# Interface mutations in a minibinder against a DUF934 protein

The starting design is a 63-residue minibinder that lays two helices and their connecting loop against a DUF934 domain-containing protein from Gammaproteobacteria. All structures and binding outcomes described here are computational predictions, not experimental measurements.

Target sequence: MPDQATNARPFIFQGRPAEDRWTLIREPEAALPDGPAIVPLALWREQAGNQQRAPLLGSDTELTPELAAELADAPLIAIDFPKFTDGRGYSMARLLRERFGYAGEIRAVGDVLVDQVFFLTRCGFDALSLREDQWLEDALQALNAFSRAYQPAVDEPEPLFRHRLREAVREAEASMA

Starting binder sequence: MSEKDKEWKRKQLERQLKLLAYLIEFIKSDDFKDPKDDYPYSKEEQIKMDIDLFLEFVKNLLN

In silico complex, binder last:
Amino acid sequence: MPDQATNARPFIFQGRPAEDRWTLIREPEAALPDGPAIVPLALWREQAGNQQRAPLLGSDTELTPELAAELADAPLIAIDFPKFTDGRGYSMARLLRERFGYAGEIRAVGDVLVDQVFFLTRCGFDALSLREDQWLEDALQALNAFSRAYQPAVDEPEPLFRHRLREAVREAEASMA
Amino acid sequence: MSEKDKEWKRKQLERQLKLLAYLIEFIKSDDFKDPKDDYPYSKEEQIKMDIDLFLEFVKNLLN
């Protein structure tokens, strides 16, 4: 089915509507476009150094230190949500940000609903490729209403995980005064 | 705050609570395995993290 470029999914980057320049390729044997493509992890590993390719992690991926080191130079990391009820992607994003320090784009793809927007942003996702039947306006309204990191950061474009780090530093500094 | 805004917020709270319930049930299920020793949060730790996120959502929604 054509989630590869025939239908535009609602796409949000760092709390704002954005154009998705990446083609999602789920099948390892599919023809690859000339331009940027997100490809299965195994295929991405075969194309080391190609900045027009980015890895797709399945929800069952075991994120080891070795894998995290391989991912460090990826231009983005896409994490698949096979069902919106599958919470493993949140844990992967948290580990990438908090333990492994990955600073690039982390992207949610697959069964991604407006209902998940708050949890996604708080776990370190800064790119959301919403399921085709989701309304971009609903997602933006949700971000405006309850994702304070993105509301302040629309004027100050800083990812949520860095906000948490700054708050921790501020609290430590206050405790030393 | 208008009645329309209150109704929208009630709906968002209900949806978010349902999402939390789904995530907790997934963590308890056989499909979620405790991660390997070096990294992963235990089931208990992940449940606590999801509950803390939900409580932060509630705080933000009501402000």

Residues belong to the binder unless marked as the target's. On helix 1, Arg15 forms a salt bridge with target Asp115, and Leu23 rests against target Tyr90 and Phe119. In the loop, Tyr39 lies among target Pro65, Leu95, Arg99 and Phe100. Helix 2 covers target Phe118, Phe119 and Phe146 and pairs Glu56 with target Arg122. Each step mutates the working design, the best one so far.

## 1. Arg15 to Leu, Tyr41 to Phe, Gln46 to Gly and Met49 to Ser

Together these mutations make the design much less likely to bind, by the model, and are not kept. No reliable placement emerges. The original side chains supply a salt bridge from Arg15 to target Asp115, a hydrogen bond from Gln46 to target Ser91, and packing between Met49 and target Arg94, while Tyr41 only grazes the surface. Any of these losses could contribute.

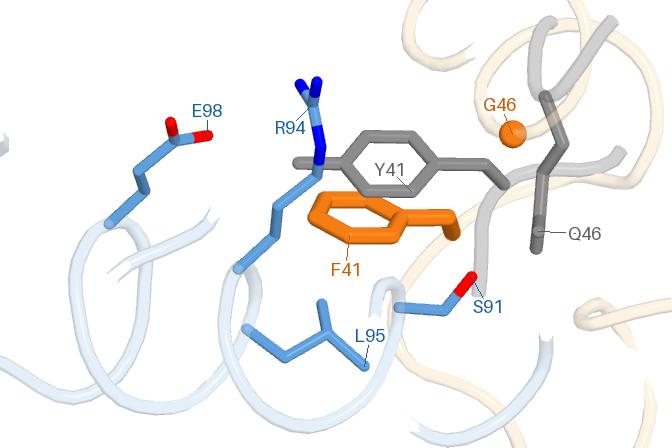
Tyr41 to Phe and Gln46 to Gly on the earlier pose, with old side chains gray, new ones orange, and target Ser91, Arg94, Leu95 and Glu98 blue. Dashes in these pictures mark polar contacts in a single prediction; the text goes by what most predictions agree on, which may be fewer bonds.

## 2. Tyr22 to Glu, Phe26 to Met, Tyr41 to Phe and Glu56 to Leu

A much weaker binder is expected from this set, and its position on the target is uncertain. It removes the rings that cover the target's Phe84 to Arg88 stretch and the charge that pairs with target Arg122. The individual effects cannot be separated.

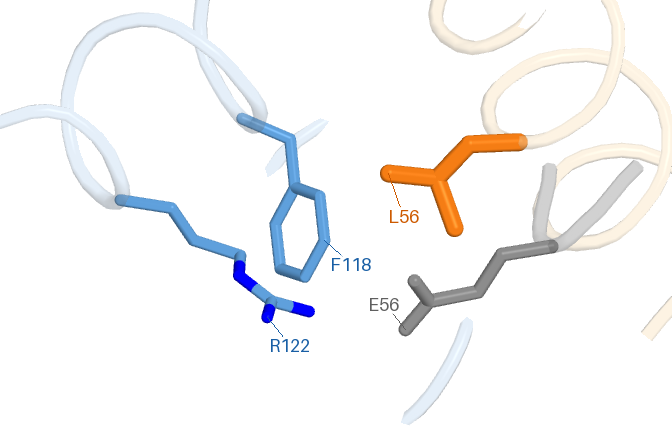
Glu56 to Leu beside target Phe118 and Arg122.

## 3. Leu19 to Thr

Threonine at position 19 is expected to give a weaker binder. Leucine lies against target Gln116; threonine keeps that contact, meets target Phe119 and hydrogen bonds to the backbone of target Asp115. However, the binder shifts, and despite other gains, Tyr39 loses its packing with target Arg99, as does Glu56 with target Phe118 and Arg122. The new hydrogen bond apparently does not repay these distant losses.

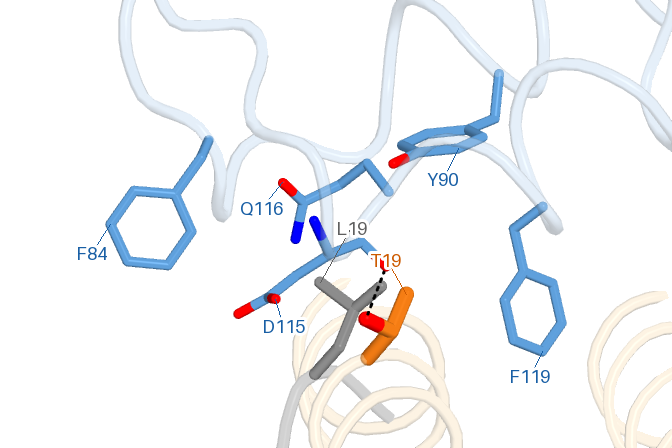
Leu19 to Thr among target Phe84, Tyr90, Asp115, Gln116 and Phe119.

## 4. Gln16 to Leu

By the model, the Leu16 variant is far less likely to bind, and it has no dependable pose. Gln16 only brushes target Asp115 and Phe119, so its contacts do not explain so large a drop. A polar amide may simply suit the neighboring carboxylate better.

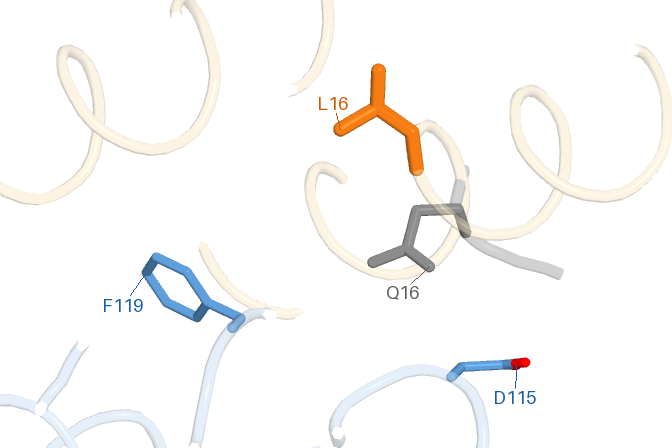
Gln16 to Leu near target Asp115 and Phe119.

## 5. Phe26 to Arg

Replacing Phe26 with arginine gives a much weaker predicted binder, with no settled placement. The ring originally rests against target Asp86 and Arg88. Arginine could in principle pair with the aspartate, but it gives up aromatic packing and may be repelled by the target's own arginine.

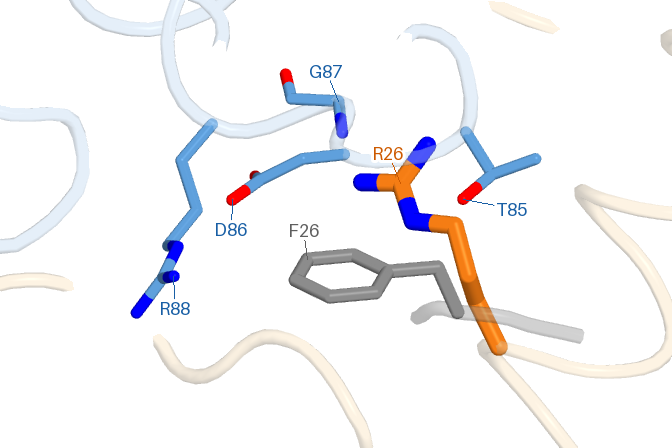
Phe26 to Arg on the earlier pose, with target Thr85, Asp86, Gly87 and Arg88.

## 6. Lys36 to Arg

With arginine at position 36, binding is much less likely, by the model. Lys36 lies against target Glu62, and the variant cannot be placed with confidence. The charge is unchanged, and the contacts offer no clear explanation.

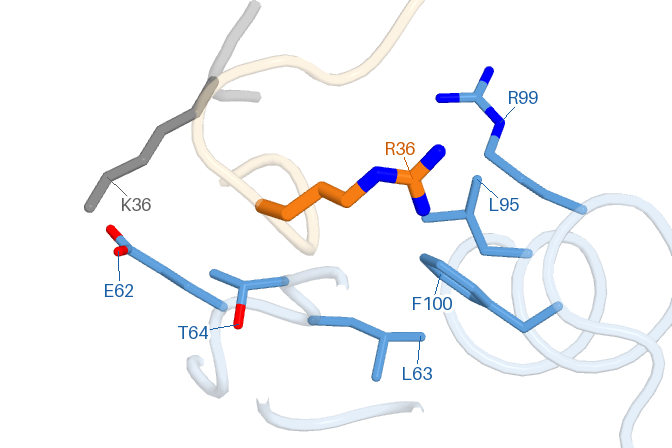
Lys36 to Arg on the earlier pose, with target residues including Glu62, Leu63 and Thr64.

## 7. Arg15 to Leu

Alone, this mutation from step 1 is expected to produce a far weaker binder, again without a trustworthy pose. Leucine cannot replace the salt bridge to target Asp115, which suggests that this charge pair helps anchor helix 1.

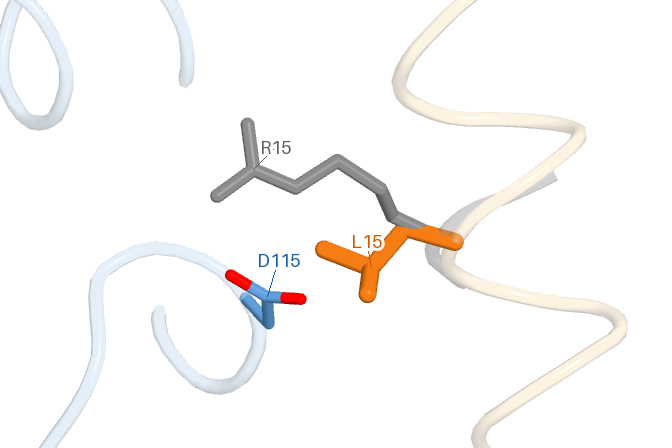
Arg15 to Leu on the earlier pose, beside target Asp115.

## 8. Leu19 to Asn

Asparagine at position 19 leaves the design much less likely to bind, by the model. Its contacts cannot be reliably compared with those of leucine, which meets target Gln116. Both polar replacements fare worse, so the site probably prefers a nonpolar side chain.

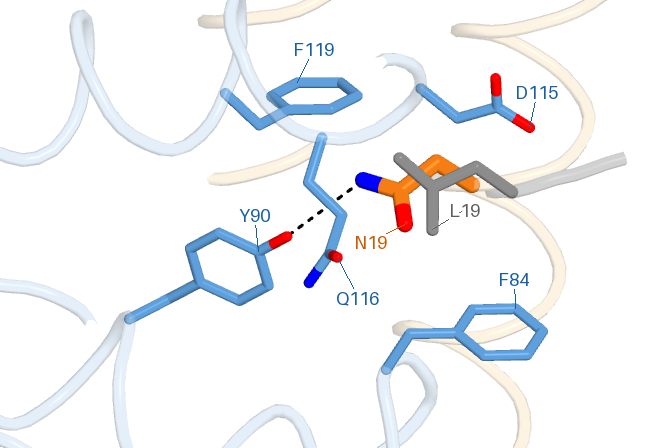
Leu19 to Asn among target Phe84, Tyr90, Asp115, Gln116 and Phe119.

## 9. Tyr22 to Ile

The Ile22 variant is expected to be a weaker binder, so the starting sequence remains the working design. Tyrosine spans target Phe84 and Thr85, whereas isoleucine, in a shifted pose, reaches only the threonine. Its branched side chain is probably too short to cover both.

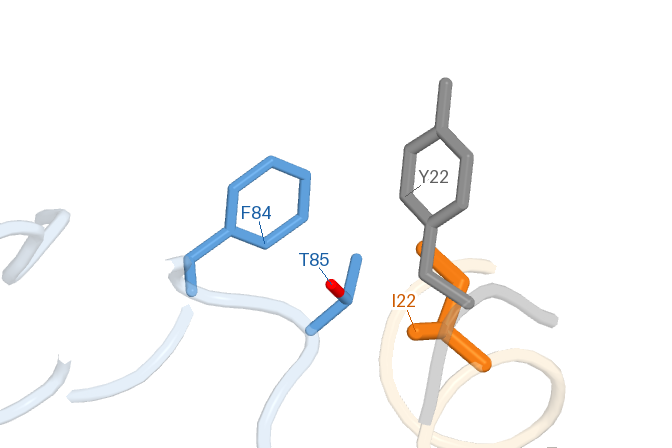
Tyr22 to Ile beside target Phe84 and Thr85.

## 10. Pro40 to Asn

Asparagine at position 40 makes the design much more likely to bind, by the model, and is carried forward. Proline has no consistent target contact, and asparagine only skims target Leu95 and Arg99. The binder resettles, however: Leu20 meets target Leu165, Phe26 meets target Gly87, and Tyr41 takes over target Arg99 from Tyr39, which also leaves target Leu95. Removing proline's backbone constraint may let the loop fit better, an indirect benefit.

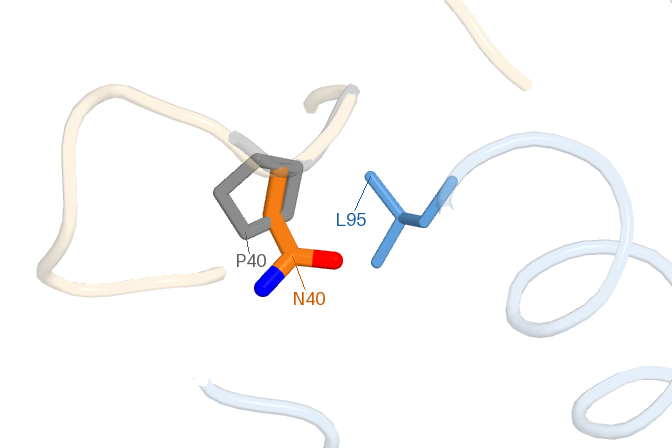
Pro40 to Asn near target Leu95, with the old binder laid onto the new pose.

## 11. Trp8 to Tyr

A stronger binder is expected with Tyr8, which joins the working design. Tryptophan contacts target Gln141 and Ala145, and the smaller ring keeps only the glutamine. As the pose shifts, Leu23 gains target Thr85 and Asn40 gains target Glu62, while other contacts lapse, including a hydrogen bond from Tyr41 to target Glu98. The local contacts do not explain the gain, which may come from the repositioning.

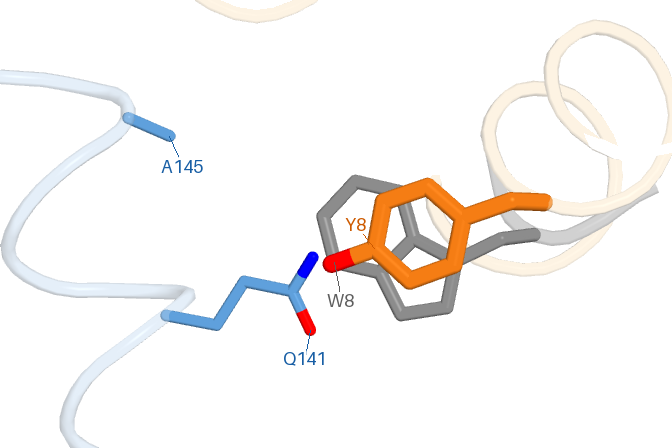
Trp8 to Tyr beside target Gln141 and Ala145.

## 12. Gln12 to Leu, Tyr22 to Lys, Asp38 to Gly and Met49 to Phe

This combination is more likely to bind, by the model, and all four mutations are kept. Phe49 retains methionine's contacts with target Tyr90, Ser91 and Arg94 and extends to target Cys123. The backbone at position 38 switches its hydrogen bond from target Arg99 to target Glu62. Lys22 still spans target Phe84 and Thr85, and Leu12 lightly touches target Phe146, where glutamine had no lasting contact.

Elsewhere, Gln16 and Leu19 gain target Phe119, while Leu53 loses target Arg122. Fuller packing by phenylalanine and glycine's flexibility are plausible contributors, but no single mutation can be credited.

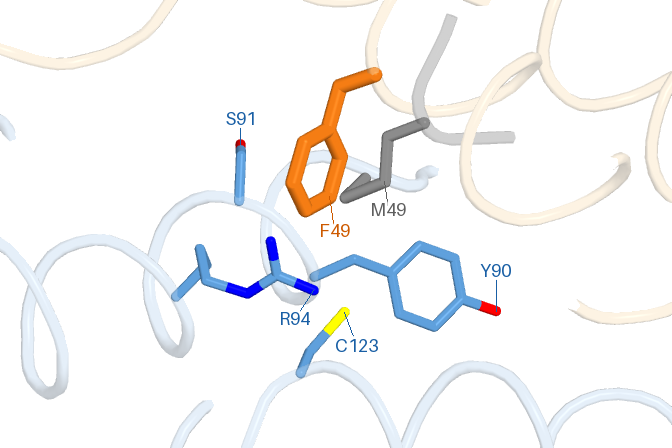
Met49 to Phe among target Tyr90, Ser91, Arg94 and Cys123.

## 13. Lys59 to Glu

Reversing the charge at position 59 leaves predicted binding about the same, and lysine stays. It has no stable partner on the target, and glutamate only grazes target Tyr150, consistent with a peripheral position.

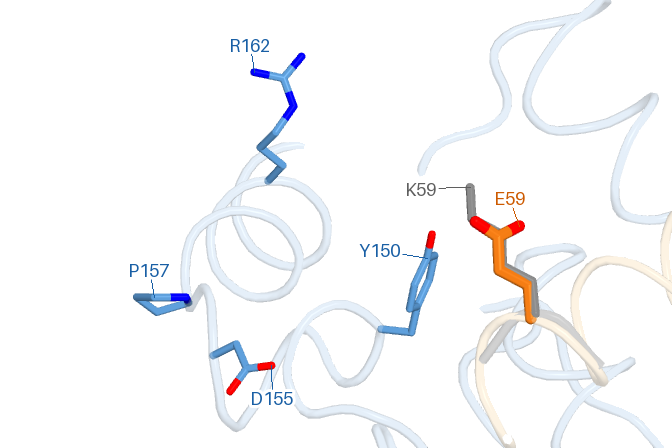
Lys59 to Glu with target Tyr150, Asp155, Pro157 and Arg162.

## 14. Glu56 to Asp

The Asp56 variant is about as likely to bind, by the model, and is not adopted. The shorter side chain gives up packing against target Arg122 but preserves the salt bridge to it and the contact with target Phe118. Charge seems to matter more than length here.

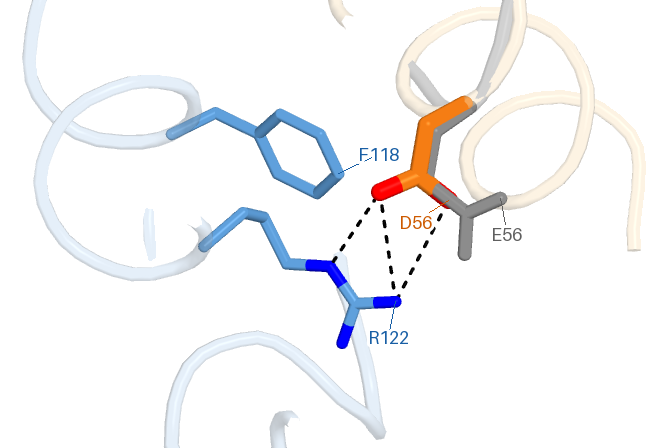
Glu56 to Asp beside target Phe118 and Arg122, with the old binder laid onto the new pose.

## 15. Phe49 to His

Histidine at position 49 is expected to make a much weaker binder. It hydrogen bonds to target Arg94 and still lies against it, but loses phenylalanine's contacts with target Tyr90, Ser91 and Cys123. The binder also moves, breaking the backbone hydrogen bonds from Lys36 and Gly38 to target Glu62. A polar ring seems a poor substitute for nonpolar bulk at this site.

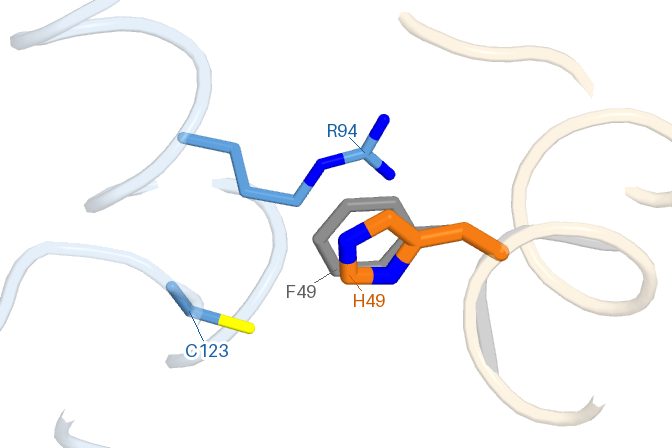
Phe49 to His near target Arg94 and Cys123, with the old binder laid onto the new pose.

## 16. Lys22 to Tyr, Asn40 to His, Asn60 to Ile and Leu61 to Trp

By the model, this variant is less likely to bind, and it is set aside. In the working design, Asn40 now hydrogen bonds to the backbone of target Thr61 and Leu63; histidine keeps only the packing against target Glu62. Ile60 trades target Phe146 for target Ala149, and Trp61 loses leucine's contact with that same phenylalanine. Tyr22 covers the same residues as lysine. The losses in the loop and at the end of helix 2 could each contribute, as could the accompanying shift in pose.

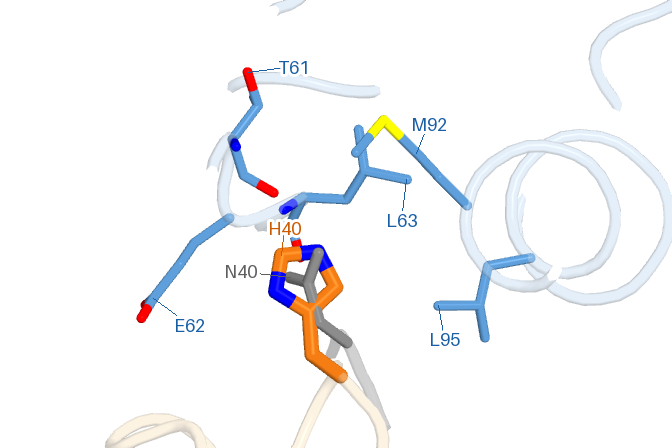
Asn40 to His with target Thr61, Glu62, Leu63, Met92 and Leu95.

## 17. Tyr8 to His

Expected binding is essentially unchanged with His8, and tyrosine is retained. Tyr8 contacts target Gln141 and hydrogen bonds to the backbone of target Ala142, while histidine makes no persistent contact. Those interactions therefore appear to contribute little.

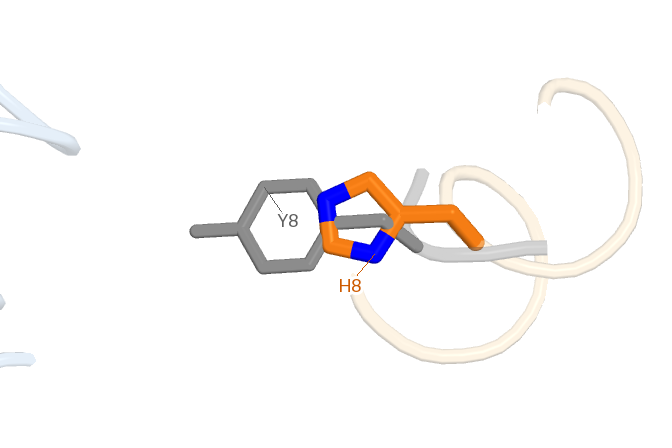
Tyr8 to His, with the old binder laid onto the new pose and no target residue close enough to draw.

## 18. Asp37 to Glu

Glutamate at position 37 makes no appreciable difference to predicted binding, so aspartate stays. The mutation relieves a close approach between like charges at target Glu62, with no evident benefit. The hydrogen bond to that residue comes from the binder's backbone and survives with either side chain.

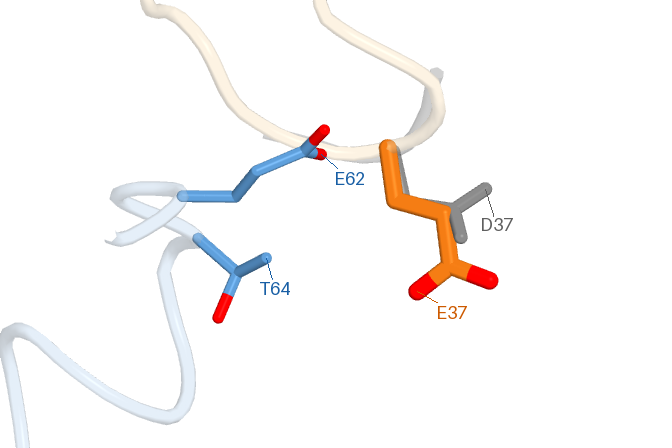
Asp37 to Glu beside target Glu62 and Thr64.

## The final design and what the target favors

The best design is the one from step 12, which is much more likely to bind than the start, by the model. It carries Trp8 to Tyr, Gln12 to Leu, Tyr22 to Lys, Asp38 to Gly, Pro40 to Asn and Met49 to Phe.

Final binder sequence: MSEKDKEYKRKLLERQLKLLAKLIEFIKSDDFKDPKDGYNYSKEEQIKFDIDLFLEFVKNLLN

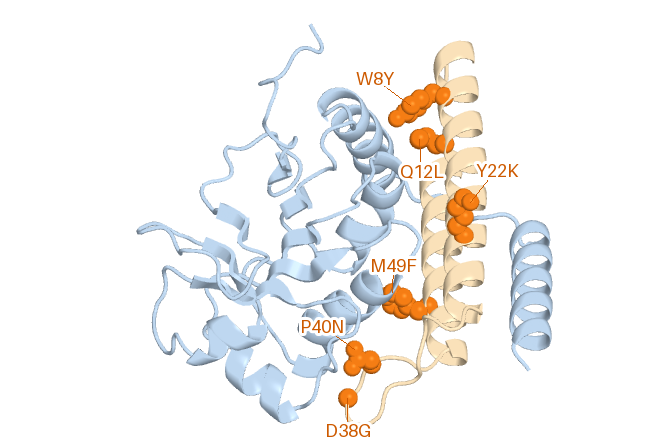
The final complex, with the target pale blue, the binder pale orange and side chains that differ from the start as orange spheres.

The predictions favor a nonpolar center, with Leu19, Leu23, Phe49 and Leu53 covering the patch around target Tyr90, Phe119 and Cys123, and with Phe57 and Leu61 against target Phe146. Around it, they favor arginine at 15 and polar glutamine at 16 beside target Asp115, an acid of either length at 56 for target Arg122, phenylalanine at 26, and a side chain at 22 long enough to reach target Phe84. The preferred loop has asparagine at 40 and hydrogen bonds along target Thr61 to Leu63, largely through its own backbone. Positions 8, 37 and 59 show some tolerance.

The predictions argue against proline at 40, polar replacements at 19 or 49, leucine at 15 or 16, isoleucine at 22, and arginine at 26 or 36. At both 19 and 49, a variant that adds a hydrogen bond but disturbs existing packing is predicted to bind more weakly.